# Editing a nanobody against a GntR-type protein

The target is an HTH gntR-type domain-containing protein from Bacillota.

Target sequence: MILIDYRDTRPIYEQVVEKFKMLILRGVLKSDDKMPSVRNLAVDLSINPNTIQRVYAELERQGYVYTVKGKGNFVSDSTLLLKQYREEITERFREICREAAAAGIPKAELSEIVEQTKG

Starting nanobody, numbered sequentially along the chain: QLQLVESGGGLVQAGGSMRLSCAASGTSTFAYMGWHRQAPGKQRELVAKIIDDDPSYDDSVKGRFTISRDNTKNTVYLQMNSLKVEDTAVYYCAARLTFLDEYDYWGQGTQVTVSS

Co-folded model of the target and the binder:
Amino acid sequence: MILIDYRDTRPIYEQVVEKFKMLILRGVLKSDDKMPSVRNLAVDLSINPNTIQRVYAELERQGYVYTVKGKGNFVSDSTLLLKQYREEITERFREICREAAAAGIPKAELSEIVEQTKG
Amino acid sequence: QLQLVESGGGLVQAGGSMRLSCAASGTSTFAYMGWHRQAPGKQRELVAKIIDDDPSYDDSVKGRFTISRDNTKNTVYLQMNSLKVEDTAVYYCAARLTFLDEYDYWGQGTQVTVSS
Repeated sequence: MILIDYRDTRPIYEQVVEKFKMLILRGVLKSDDKMPSVRNLAVDLSINPNTIQRVYAELERQGYVYTVKGKGNFVSDSTLLLKQYREEITERFREICREAAAAGIPKAELSEIVEQTKG
Repeated sequence: QLQLVESGGGLVQAGGSMRLSCAASGTSTFAYMGWHRQAPGKQRELVAKIIDDDPSYDDSVKGRFTISRDNTKNTVYLQMNSLKVEDTAVYYCAARLTFLDEYDYWGQGTQVTVSS
């Protein structure tokens, strides 16, 4: 089980939540797609099923997933969440650009980094 | 070494049917298998995918295309019915070994051409 103490430096629960958020925000999982079953995902990731249940509950609390009793877990309509995520990323990028300017990094260099960044 | 090999493409008249196959080498069961397509001058788009045994489709193909898989042969199929000229594209098989893998495995693609 994933609860073996030799992995105590890694918050597995948080990592799995964040990875699913990214799959949904990047459109790998689309609105109304059925999430993998708790049991199958637990086997696939070698993680305690109770941990997967907590992951799905947290995704639901954050609005990324909804539950249909007896049917499983499904991807929510993430249009608003995607818009909010994009706004947050843009603001963090503006902050990084301001710090770069204060450190004397030329705007041309920042523009080149953006052009070379694959995404 | 994992390889995905598509087959079944070719030329078909509008209104016709075609079945694509994608065989994966190796003994791994994939958490995700699916089909994408890329028409000339367009971005590659998801057509259909299957997670566990649950299919999902792009709206443009719902009711016309059916994805299925045979886990004993590590093979995924795409049955394409009522084909339209706009379905003309190179069709790619994709897979993930584990659900949270950061990259997909891709086949080389198979051309599907729908003539009017």

All structures and changes in binding described here are computed predictions, unconfirmed by measurement.

## CDR2 and CDR3 contacts

Round 1 edits the binder's Lys49 to His, Ile51 to Tyr and Arg96 to Trp. On the target, Lys49 hydrogen-bonds to the Val28 backbone and salt-bridges Asp33, Ile51 rests against Pro36, and Arg96 grazes Leu23 and Val28. The variant ranks far lower than the start. It has no reliable pose, so contacts cannot show why.

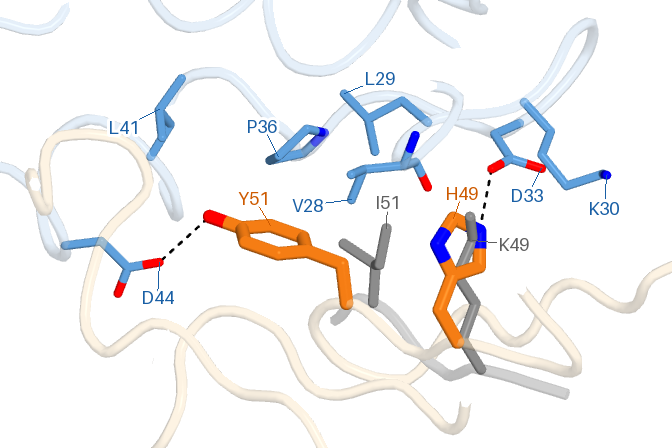
Lys49 to His and Ile51 to Tyr (old gray, new orange) beside target Val28, Asp33 and Pro36 (blue). The close-ups each come from a single predicted structure, whose polar contacts are dashed; the description keeps to bonds found in a majority of the models.

Round 2 changes Phe99 to Tyr and Asp104 to Pro. Phe99 touches target Phe20, Leu23, Leu29 and Pro36, and its backbone hydrogen-bonds to Asp44; Asp104 has no steady contact. The pair ranks higher and becomes the running best. Tyr99 keeps the backbone bond and lies against target Pro36, Asn40, Leu41 and Asp44, a more polar patch that may suit its hydroxyl. Pro104 makes no steady contact but could contribute by stiffening CDR3.

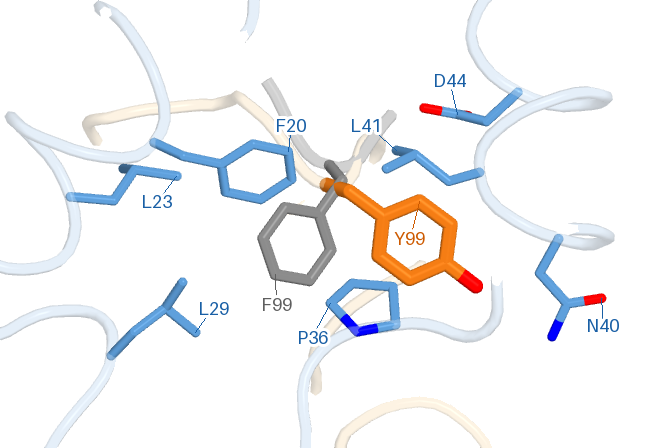
Phe99 to Tyr among target Phe20, Pro36, Asn40 and Asp44.

Round 3 edits Ser56 to Arg and Glu102 to Leu. The serine hydrogen-bonds to target Asp33, and the glutamate salt-bridges target Arg26. This design is expected to be a stronger binder, and both edits carry forward. Arg56 bonds to the target's Asp32 backbone and leans on Asp33, while Leu102 covers target Met22, Leu23 and Arg26. Positive charge near an acidic loop and added hydrophobic burial may each help.

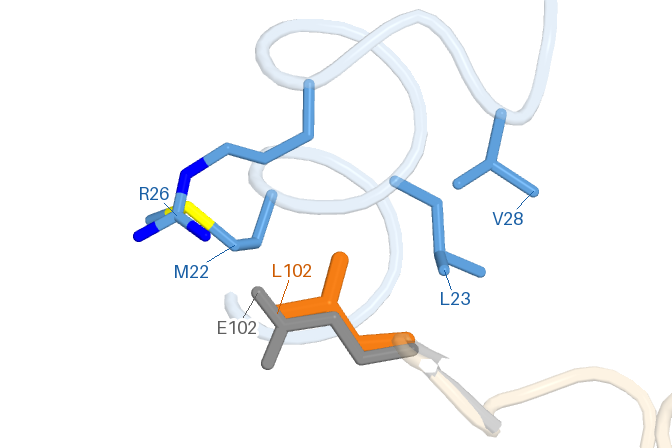
Glu102 to Leu beside target Met22, Leu23 and Arg26.

Round 4 tries Ile51 to Val and Arg56 to Lys. Ile51 now only brushes target Leu29 and Pro36; Arg56 engages target Asp32 and Asp33. The result ranks lower. Val51 makes only marginal contact, and Lys56 stays against Asp33 without the Asp32 backbone bond, suggesting that charge alone may not replace arginine's hydrogen-bonding reach.

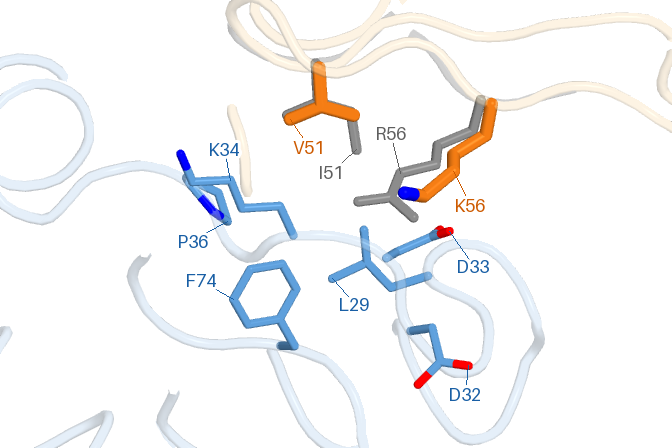
Arg56 to Lys and Ile51 to Val near target Asp32, Asp33 and Pro36.

## CDR1 and the body of CDR3

Round 5 changes Tyr32 to Ile and Asp101 to Trp. Tyr32 sits against target Val28 and Leu29, and Asp101 skims target Leu3 and Leu23. The pair is computed to be strongly unfavorable. No dependable pose emerges, leaving the cause open.

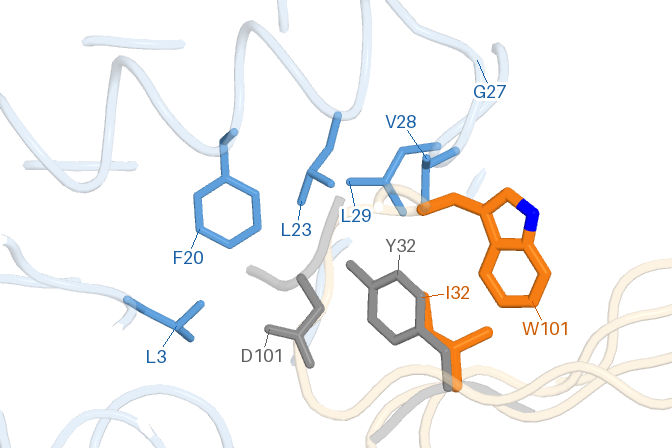
Tyr32 to Ile and Asp101 to Trp, overlaid on the earlier pose near target Leu3, Leu23, Val28 and Leu29.

Round 6 edits Arg96 to Tyr and Tyr99 to Asp. Arg96 rests on target Val28, and Tyr99 on target Pro36, Asn40, Leu41 and Asp44. A much weaker binder is expected. Its placement is uncertain, though a carboxylate facing Asp44 could be repelled.

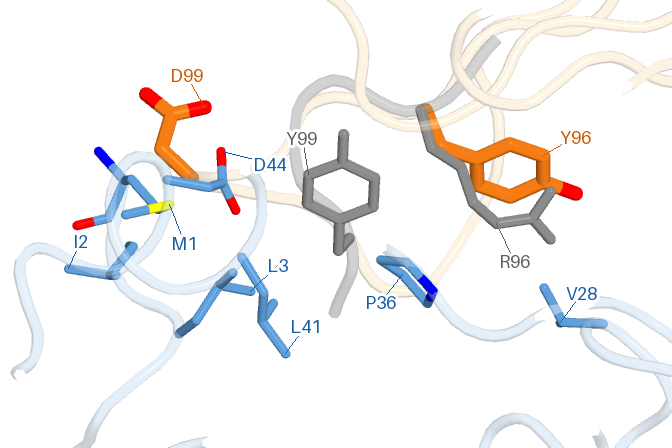
Tyr99 to Asp and Arg96 to Tyr, overlaid on the earlier pose near target Val28, Pro36 and Asp44.

Round 7 combines Leu97 to Phe, Asp101 to Ser and Tyr103 to Arg. The old residues only graze the target, at Asp44, at Leu3 and Leu23, and at Arg26, respectively. The variant ranks far lower and cannot be placed reliably. Perhaps these lightly contacting residues help shape CDR3.

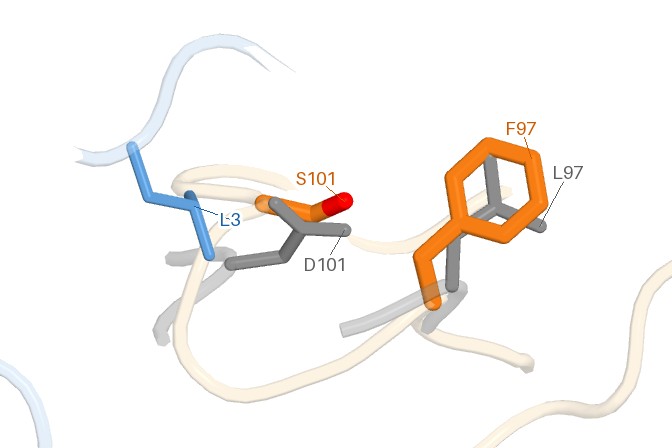
Leu97 to Phe and Asp101 to Ser, overlaid on the earlier pose near target Leu3.

## The target's acidic loop and helical surface

Round 8 reverts Arg56 to Ser and Tyr99 to Phe. The arginine meets target Asp32 and Asp33, and the tyrosine the patch around target Leu41. The reversion is computed to be highly unfavorable. Ser56 bonds to Asp33 but not the Asp32 backbone, Phe99 misses target Asn40, and binder Leu102 loses target Leu23. Any of these losses may contribute.

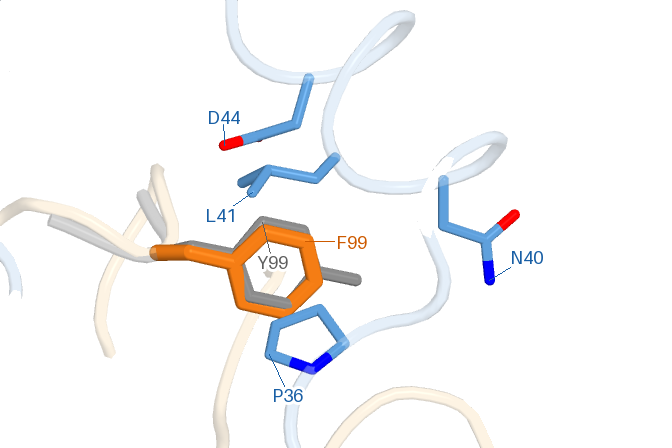
Tyr99 to Phe beside target Pro36, Asn40, Leu41 and Asp44.

Round 9 edits Lys49 to Gly, Arg56 to Asn and Leu100 to Phe. The two basic residues hold the target loop at Val28, Asp32 and Asp33, while Leu100 nestles among target Leu3, Val16, Lys19, Phe20 and Leu45. The design ranks far lower, without a trustworthy pose. Removing two positive charges opposite the acidic loop is one plausible cause.

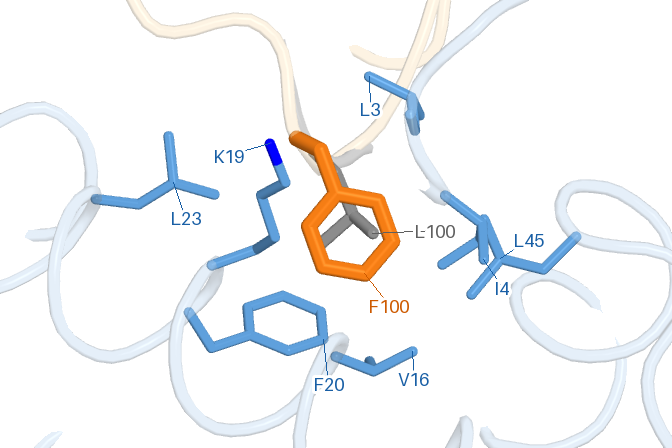
Leu100 to Phe, overlaid on the earlier pose among target Lys19, Phe20 and Leu45.

Round 10 changes Asp54 to Gly and Leu102 to Phe. Asp54 touches target Lys34; Leu102 touches target Met22, Leu23 and Arg26. The variant is expected to be a weaker binder. Phe102 adds target Val28, but Gly54 has no steady contact and binder Leu46 leaves target Lys30. Those losses, or a more flexible CDR2, may outweigh the gains.

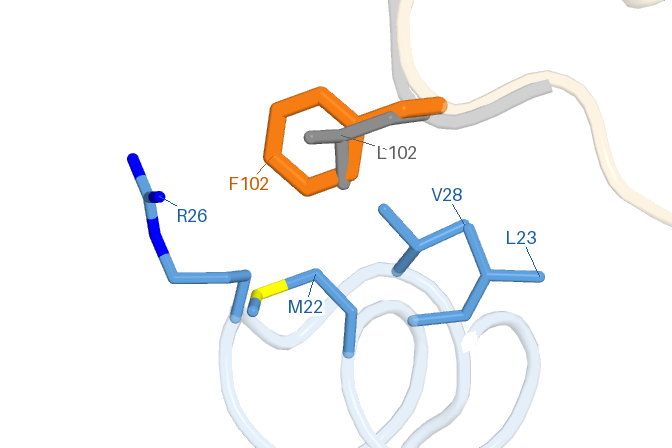
Leu102 to Phe beside target Met22, Leu23, Arg26 and Val28.

Round 11 tries Leu100 to Phe and Leu102 to Trp. The leucines occupy the patches around target Phe20 and Met22, respectively. Together the edits are computed to be very unfavorable. Phe100 still meets target Lys19, Phe20 and Leu45, but Trp102 retains only Arg26, and binder Tyr99 loses its backbone bond to Asp44. The larger rings probably unseat CDR3.

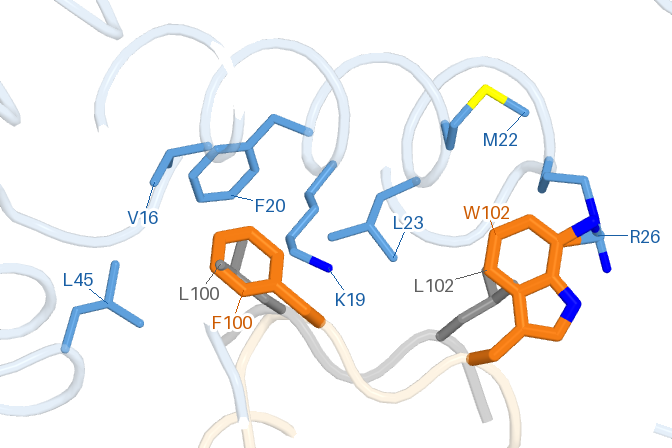
Leu100 to Phe and Leu102 to Trp near target Phe20, Met22, Arg26 and Leu45.

## The CDR3 tip and its flanks

Round 12 edits Arg96 to Ile and Tyr99 to Arg. The old side chains contact target Val28 and the Leu41 patch, respectively. This pair ranks far lower than the running best. No reliable pose explains it, although losing the ring at position 99 may matter, as in round 6.

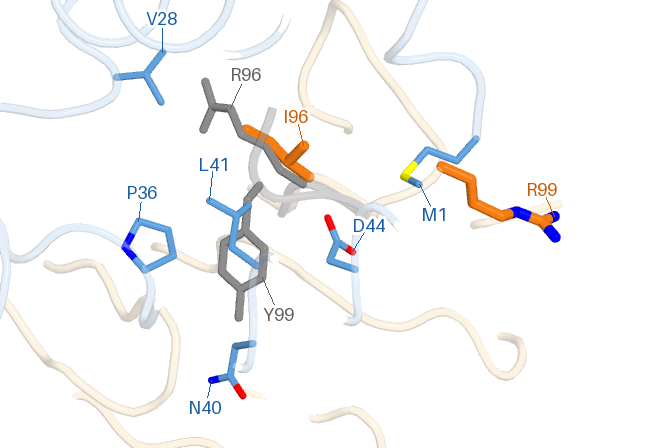
Tyr99 to Arg and Arg96 to Ile, overlaid on the earlier pose near target Val28, Leu41 and Asp44.

Round 13 combines Thr98 to Ser, Leu100 to Ile and Tyr103 to Glu. Thr98 touches target Leu3, Leu100 fills the Phe20 patch, and Tyr103 brushes target Arg26. The set is computed to be favorable and becomes the running best. Ser98 hydrogen-bonds to target Asp44, Ile100 keeps target Lys19, Phe20 and Leu45, and Glu103 has no steady contact. Binder Arg56 also gains a salt bridge to Asp33. The new polar pairings may explain the gain, but no edit is isolated.

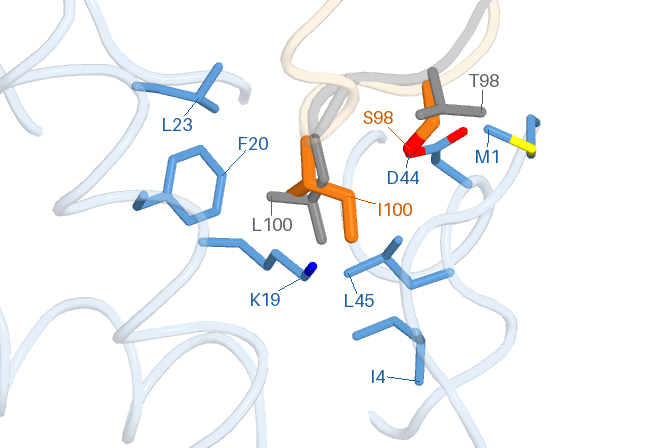
Leu100 to Ile and Thr98 to Ser near target Lys19, Phe20, Asp44 and Leu45.

Round 14 changes Tyr99 to Val and Leu102 to Gly. Tyr99 covers the target's Leu41 patch, and Leu102 its Met22 and Leu23. The result is expected to be a far weaker binder. Val99 reaches only target Leu29 and Pro36, Gly102 has no lasting contact, and the bonds to Asp44 disappear. The smaller residues likely leave both patches underfilled.

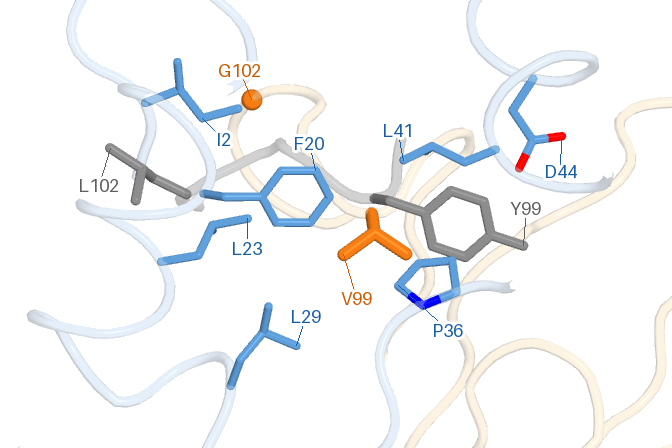
Tyr99 to Val and Leu102 to Gly near target Leu23, Leu29, Pro36 and Asp44.

Round 15 repeats Arg56 to Ser and Tyr99 to Phe on the new running best, where Arg56 bonds to target Asp32 and Asp33 and Tyr99 holds the same patch. The variant ranks lower. Phe99 preserves the tyrosine's contacts, whereas Ser56 has only a hydrogen bond to Asp33, and binder Arg96 leaves target Val28. This points toward position 56 without proving it responsible.

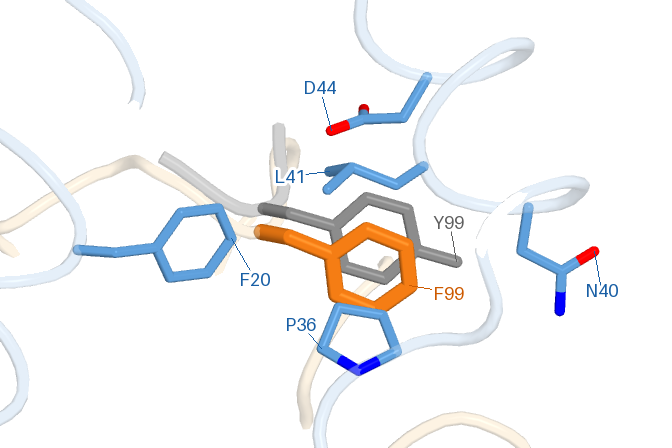
Tyr99 to Phe among target Pro36, Asn40, Leu41 and Asp44.

Round 16 edits Lys49 to Met and Leu102 to Trp. Lys49 bonds to target Val28 and Asp33; Leu102 rests on target Met22 and Leu23. The change is computed to be strongly unfavorable. Met49 merely grazes the lysine's partners, Trp102 shifts to target Arg26 and Val28, and binder Arg56 loses its Asp32 bond. Lost charge and excess bulk are both plausible reasons.

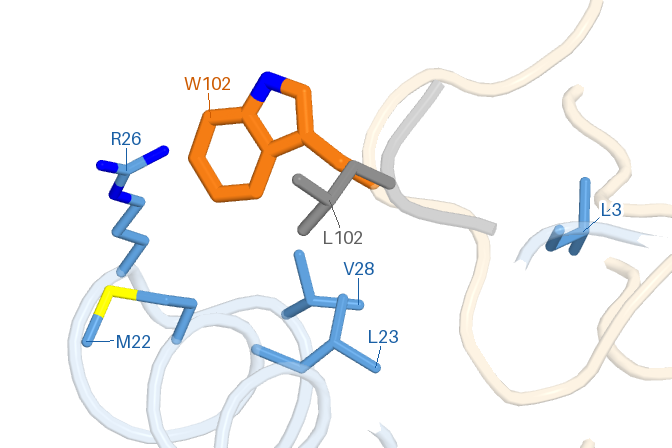
Leu102 to Trp beside target Met22, Leu23, Arg26 and Val28.

## The whole interface

The overall best is the round 13 design, which carries the edits of rounds 2, 3 and 13 and ranks far higher than the start.

Final sequence: QLQLVESGGGLVQAGGSMRLSCAASGTSTFAYMGWHRQAPGKQRELVAKIIDDDPRYDDSVKGRFTISRDNTKNTVYLQMNSLKVEDTAVYYCAARLSYIDLEPYWGQGTQVTVSS

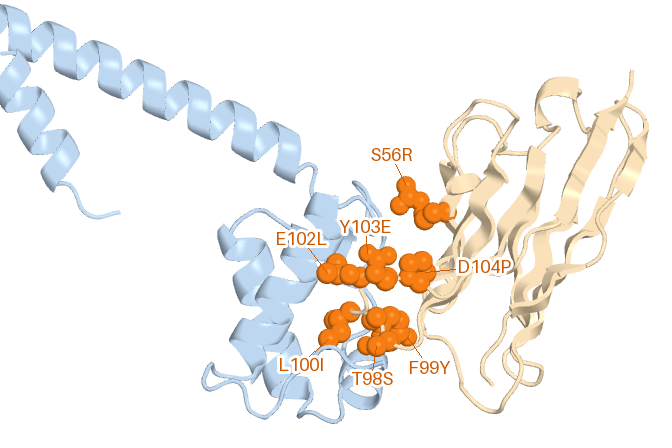
The final complex, with the target pale blue, the binder pale orange and side chains differing from the start as orange spheres.

The predictions favor basic, hydrogen-bonding side chains opposite the target's acidic loop: binder Lys49 for the Val28 backbone and Asp33, and Arg56 for Asp32 and Asp33. Binder Asp52 adds bonds to target Ser37 and Asn40. Further packing comes from binder Tyr32 and Arg96 on target Val28, Leu46 on Lys30, and Asp54 on Lys34.

In CDR3, they favor a small hydroxyl side chain at 98 for target Asp44, an aromatic ring at 99 over Pro36 and Leu41, and medium aliphatic residues at 100 and 102 for the Phe20 and Met22 patches. Designs rank lower when they replace Lys49 or Arg56, remove the ring at 99, put rings at 100 or 102, or strip 102 to glycine. Because edits always come in groups, each positional preference remains an inference.